# Reshaping a minibinder's interface with PqqD

The target was coenzyme PQQ synthesis protein D (PqqD) from Bacillales. Its binding site spanned several β-strands, their connecting loops and one face of a helix.

Target sequence: MLLSKEVILTSRVVQSPGNLVSDMDGEKVMLNIENGKYYNLGELGGNIWGLMESEIKIDILIANLLSVYEVEPNECEQQVLSFVNTLYKEGLVQIVE

Starting minibinder, 92 residues: NNTGGILYFPYRNPEKNKGLTAREFRHILRSLRVLYSDSEKEIRRLERLDPGKYAEEIATLRRALDLIEDLYPAVEEMEEEAKEQFGEDDDQ

Computed backbone of the complex, before any changes:
Amino acid sequence: MLLSKEVILTSRVVQSPGNLVSDMDGEKVMLNIENGKYYNLGELGGNIWGLMESEIKIDILIANLLSVYEVEPNECEQQVLSFVNTLYKEGLVQIVE
Amino acid sequence: NNTGGILYFPYRNPEKNKGLTAREFRHILRSLRVLYSDSEKEIRRLERLDPGKYAEEIATLRRALDLIEDLYPAVEEMEEEAKEQFGEDDDQ
Repeated sequence: MLLSKEVILTSRVVQSPGNLVSDMDGEKVMLNIENGKYYNLGELGGNIWGLMESEIKIDILIANLLSVYEVEPNECEQQVLSFVNTLYKEGLVQIVE
Repeated sequence: NNTGGILYFPYRNPEKNKGLTAREFRHILRSLRVLYSDSEKEIRRLERLDPGKYAEEIATLRRALDLIEDLYPAVEEMEEEAKEQFGEDDDQ
């Protein structure tokens, strides 16, 4: 089904509009006005969220994280794809093009 | 770690995403107060700049305040239920 596509390494993604976001002790806390859900992205998830403020390819996003955090690259890739796909399924992230 | 549509990127222990304690609900309540306060500040800022020009943005923020006002007591009730259901205190 065309609407069941997913975020992959070559995907370009960007934040969806319509979220209130505040920083609370380094964590991003978020409220989506339309669906009424509260999200605590945490510190790392909040940083990933911030990298999607402008359109970005997932592989570039991962490279940015690897330059800052000491994590195993395959684990980082798996975790980023899982997290961003969860945001995509919630409607919080859009795939561009 | 919070649930109920809450998303995060855990490196170490995904199993700590099970259930929320009263302490975790208190953290959510604090988060809602921060979101509320930031939204009020933004409304005041936009009203000082030009309330006619920013009318749509202000209306969206006011809807967000209304949503938080609905959520806050619901989360307070969840916190109280968590205290009553667990015989354990803060560290489950």

The binder's second helix initially lay across target M24, V29 and Y38, its third helix met target L31 and I33, and its first strand reached target Y39 and F83. All structures and outcomes here are computed predictions, with no affinity measurements behind them. Each variant was built on the best design so far, called the current lead, and compared with it.

## The third helix and target L31

The first edit was L to M at position 71, where the leucine only grazed target L31 and G36. It was expected to help, and the variant became the current lead. The methionine rested against target L31, while binder F9 gained contact with target Y38. A longer, more flexible side chain probably reached the hydrophobic surface more easily.

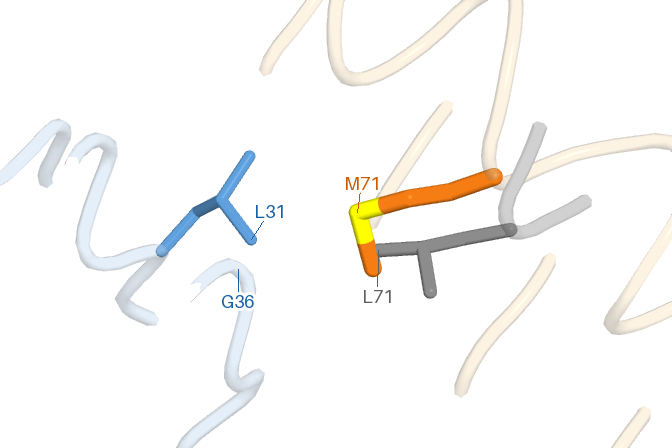
L to M at position 71, with the old side chain gray, the new one orange, and target L31 and G36 blue. Dashes in these pictures mark polar contacts in a single prediction; the text counts only contacts that most of the models share.

One turn away, L to H at position 67 replaced a leucine lying against target L31, I33 and G36. This edit was expected to hurt and was dropped. Histidine hydrogen-bonded to the backbone of target I33 and still touched G36, but both it and binder M71 lost their packing against target L31. The polar bond apparently could not make up for the lost hydrophobic contact.

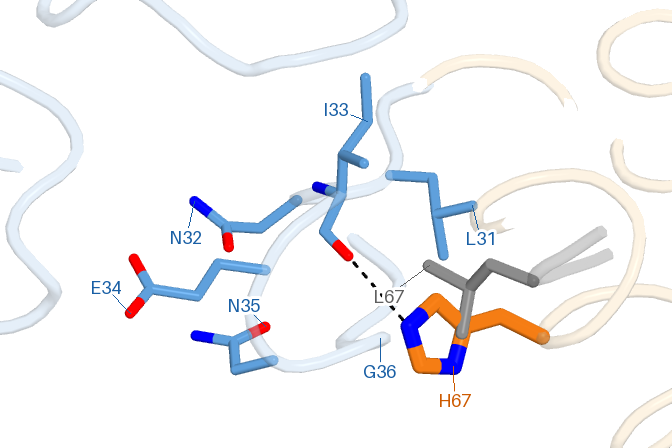
L to H at position 67, beside target residues L31 through G36.

## The strand and helix around target Y38

Binder F9 leaned on target Y38, and the next variant changed F to R at position 9. Little difference was expected, so the current lead stood. Arginine found no stable partner on the target, suggesting that the ring it replaced had contributed little.

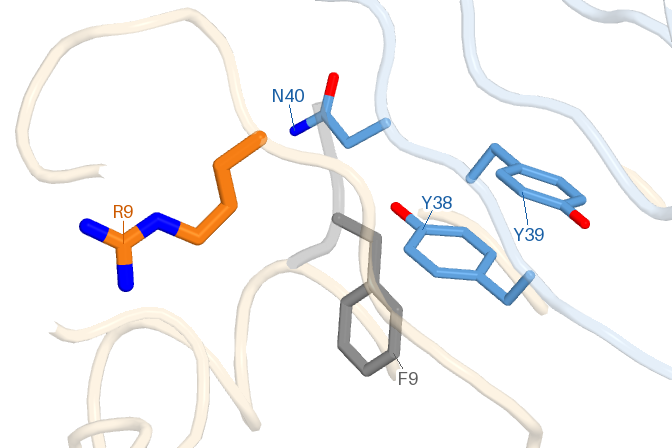
F to R at position 9, near target Y38, Y39 and N40.

In the second helix, S to E at position 31 altered a serine tucked against target M24, V29 and Y38 and hydrogen-bonded to that tyrosine. The edit was expected to hurt badly and was discarded. The binder could no longer be placed reliably, leaving no contacts to interpret. Plausibly, the space was too tight and nonpolar for a larger, charged residue.

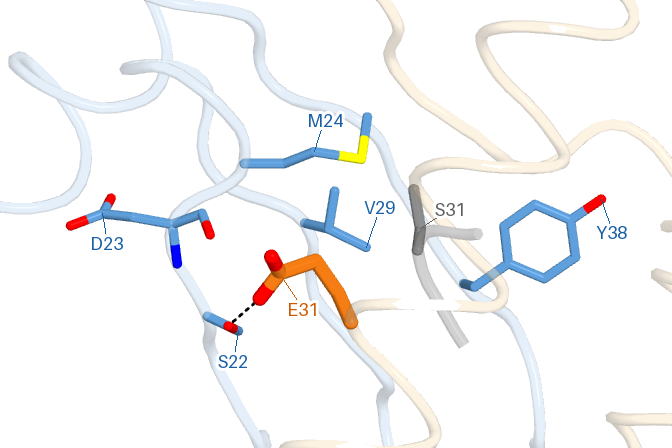
S to E at position 31, among target M24, V29 and Y38.

Back on the strand, P to D at position 10 replaced a proline that had no lasting contact with the target. This was expected to help greatly, and the variant took over as the current lead. Aspartate settled against target K37. Binder Y11 formed a backbone-to-backbone hydrogen bond with target G36, binder R12 bonded to the backbone of target N35, and binder I6 met target L41. Proline restricts the backbone and lacks an amide hydrogen, so removing it may have let the strand pair with the target's sheet. A negative charge beside lysine may also have contributed.

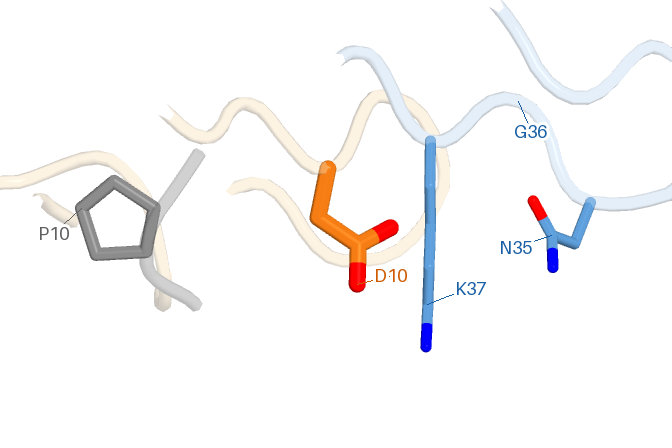
P to D at position 10, with the old binder laid onto the new pose beside target N35, G36 and K37.

The edit L to S at position 35 shortened a side chain that touched target L20, V21, S22 and V29. It was expected to hurt severely, and leucine stayed. Serine hydrogen-bonded to target S22 and Y38, but that tyrosine lost its packing with binder I28 and its bond to binder S31. Despite new contacts elsewhere, this patch seemed to need hydrophobic bulk.

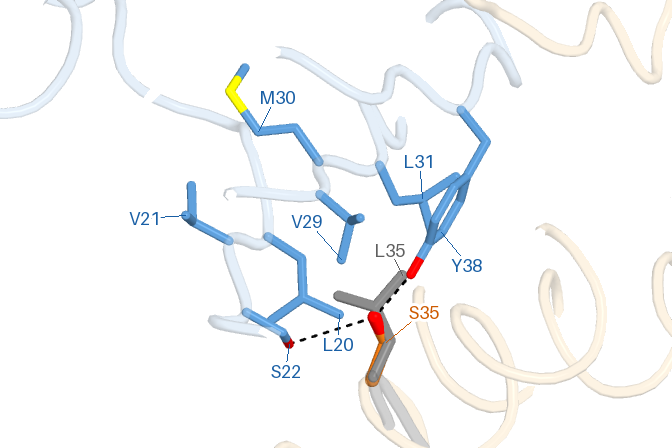
L to S at position 35, facing target L20, S22, V29 and Y38.

## Along the edge of the target's sheet

One variant combined I to H at position 6, L to W at position 61 and L to Q at position 67. Binder I6 had nestled against target Y39, L41 and F83, binder L61 had brushed target L20, and binder L67 had covered target L31 and I33. Together the edits were expected to hurt greatly, and none was kept.

Histidine only skimmed target N40, tryptophan lay against target L20, and glutamine touched target G36 and bonded to the backbone of I33. Binder Y11 also lost its backbone bond. Making two hydrophobic contacts polar was a likely cause, though no single edit could be blamed.

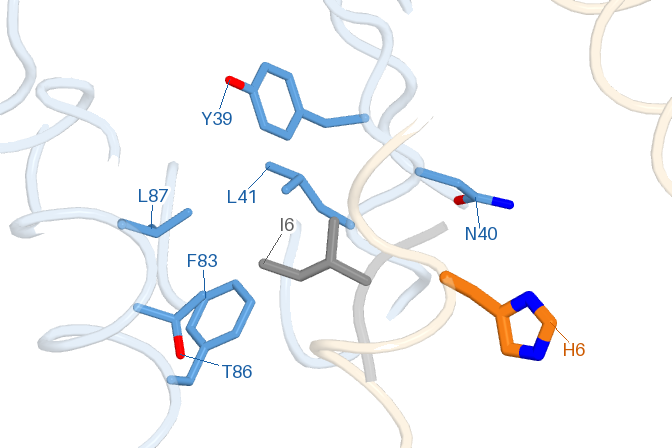
I to H at position 6, near target Y39, N40, L41 and F83.

Next came F to W at position 9, where phenylalanine now met target Y38 through both packing and a backbone hydrogen bond. The larger ring was expected to hurt and was set aside. Tryptophan preserved both interactions, so the contacts did not explain the result.

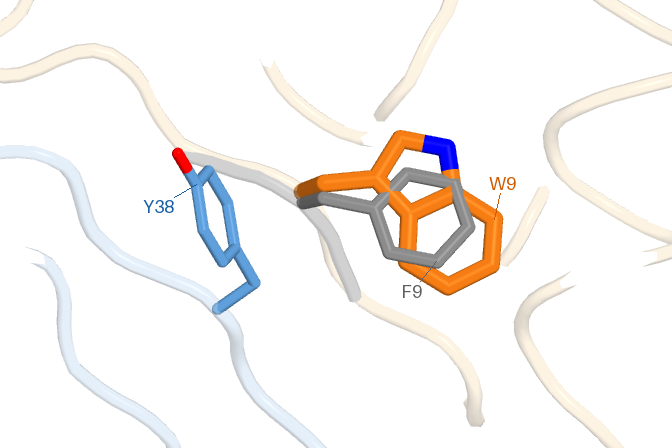
F to W at position 9, against target Y38.

In the adjoining loop, R to F at position 12 replaced an arginine that touched target N35 and bonded to its backbone. This was expected neither to help nor to hurt, and arginine remained. Phenylalanine lay across target N35 and G36, and binder A64 gained contact with target L20. The extra packing may have offset the missing hydrogen bond.

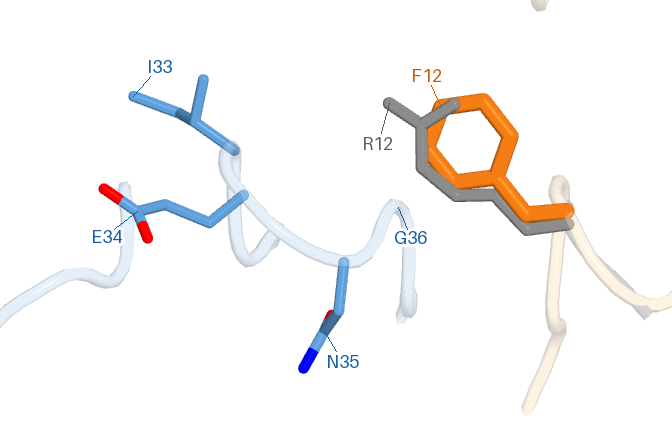
R to F at position 12, beside target I33, E34, N35 and G36.

Another variant joined T to N at position 3, Y to I at position 8 and S to G at position 31. Binder T3 had grazed target T86, and binder Y8 had rested on target K37 and Y39. Binder S31 still sat against target M24, V29 and Y38, bonded to the tyrosine. The combination was expected to help and became the current lead.

Asparagine hardly reached target T86, isoleucine contacted target Y39 and E90, and glycine only brushed the serine's former partners. Binder R12 shifted its hydrogen bonding to the backbone of target I33 and E34. Isoleucine's preference for strands or the room freed by glycine might have mattered, but this variant could not separate the edits.

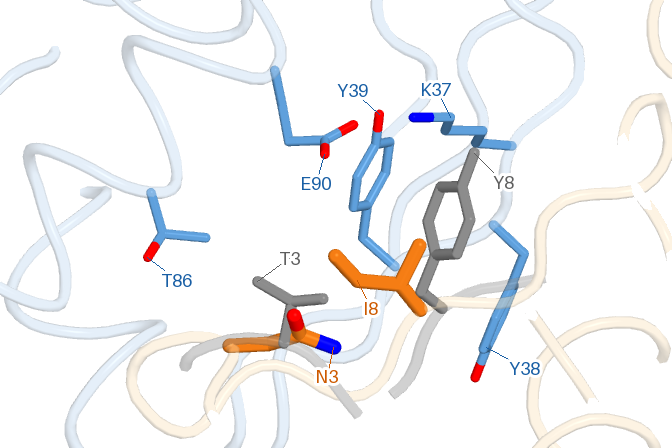
Y to I at position 8 and T to N at position 3, with target K37, Y39, T86 and E90.

The edits L to M at position 7, F to Y at position 9 and L to V at position 67 also came together. Binder L7 and F9 had packed and paired backbones with target N40 and Y38, respectively, while binder L67 touched target L31. No real change was expected, and the current lead was retained. Both strand residues kept their interactions, and valine touched target L31 and I33 as binder A64 lost contact with the latter. These conservative swaps probably preserved the essential chemistry.

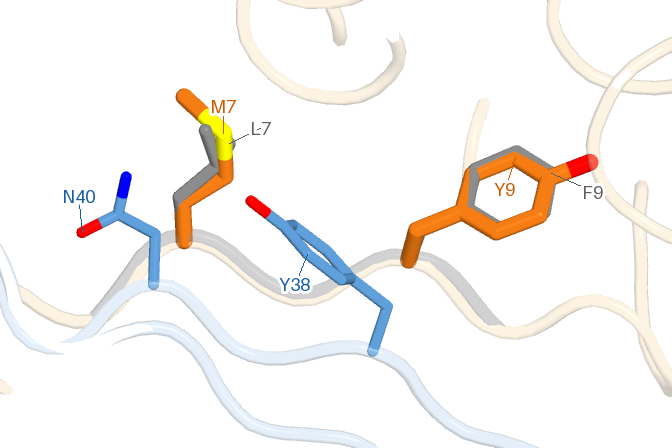
F to Y at position 9 and L to M at position 7, alongside target Y38 and N40.

On its own, N to T at position 3 restored the starting residue where asparagine made only glancing contact with target T86. Predicted binding was about the same, so asparagine stayed. Threonine was equally peripheral, which implied that the earlier gain came from position 8, position 31 or both.

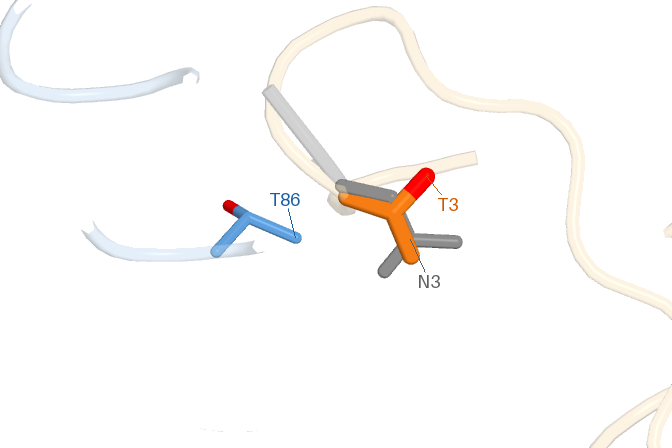
N to T at position 3, near target T86.

## The face of the second helix

A further variant made three edits: D to I at position 10, L to I at position 35 and D to A at position 38. Binder D10 had by now formed a salt bridge with target K37, binder L35 touched target L20, S22, V29, M30 and Y38, and binder D38 hydrogen-bonded to target S22. The set was expected to hurt and was not carried forward.

Binder I10 touched target K37 without the charge pairing, and binder I35 exchanged target L20 and S22 for L31. Alanine scarcely reached target S22. Either lost polar interaction, or the altered packing, could have been responsible.

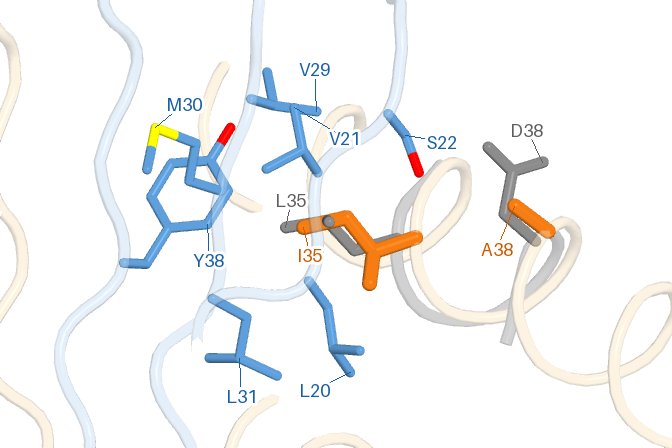
L to I at position 35 and D to A at position 38, with target L20, S22, V29, L31 and Y38.

With V to I at position 34, a side chain resting on target M24 grew by one carbon. The effect was expected to be neutral, and valine was kept. Isoleucine met the same methionine, so the added bulk apparently found nothing new to cover.

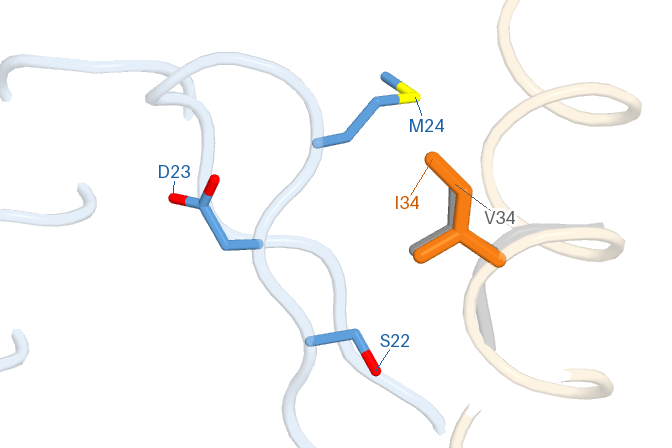
V to I at position 34, beside target S22, D23 and M24.

Binder I28 lay against target Y38 before the edit I to E at position 28. Glutamate was expected to hurt, leaving the current lead in place. It touched and hydrogen-bonded to target Y38 and N40, but binder L7 lost its packing with target N40, and binder R12 lost its bonds to the target's loop. Those losses, and the cost of drawing a charge out of water, may have outweighed the new bonds.

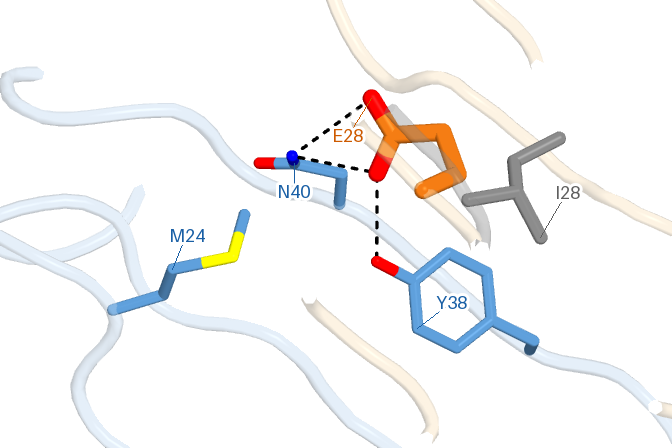
I to E at position 28, among target M24, Y38 and N40.

The edits F to Y at position 9, Y to F at position 11 and H to R at position 27 shared a variant. Binder F9 and Y11 had paired backbones with target Y38 and G36, while binder H27 touched target M24 and hydrogen-bonded to target E27. The trio was expected to make little difference and was not adopted. Both backbone bonds survived, and arginine formed a salt bridge with target E27 but left M24, perhaps an even trade.

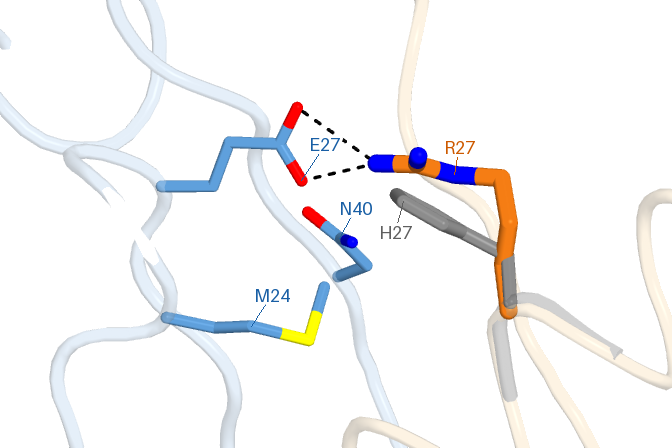
H to R at position 27, near target M24, E27 and N40.

## The whole interface

The best design overall carried N3, I8, D10, G31 and M71, and was predicted to bind far better than the start, with a confidently modelled interface.

Final sequence: NNNGGILIFDYRNPEKNKGLTAREFRHILRGLRVLYSDSEKEIRRLERLDPGKYAEEIATLRRALDLIEDMYPAVEEMEEEAKEQFGEDDDQ

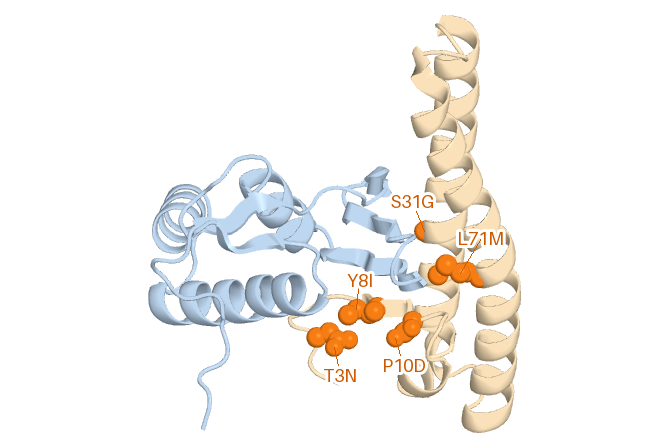
The final complex, with the target pale blue, the binder pale orange, and side chains that differ from the start as orange spheres.

The predictions favored a binder strand and adjoining loop whose backbone at positions 7, 9 and 11 paired with target N40, Y38 and G36. Aspartate was strongly preferred to proline at position 10, beside target K37. Position 9 tolerated arginine and, in combinations, tyrosine, but tryptophan fared worse.

They also favored aliphatic side chains around that pairing: binder L35 over target L20 and V29, binder I28 on target Y38, binder L67 and M71 on target L31, and probably binder I6 against target L41 and F83. Position 31 appeared to need a small residue. The edits to avoid were glutamate at that tight spot and polar replacements at positions 28, 35 and 67, which were expected to hurt even when they made new hydrogen bonds.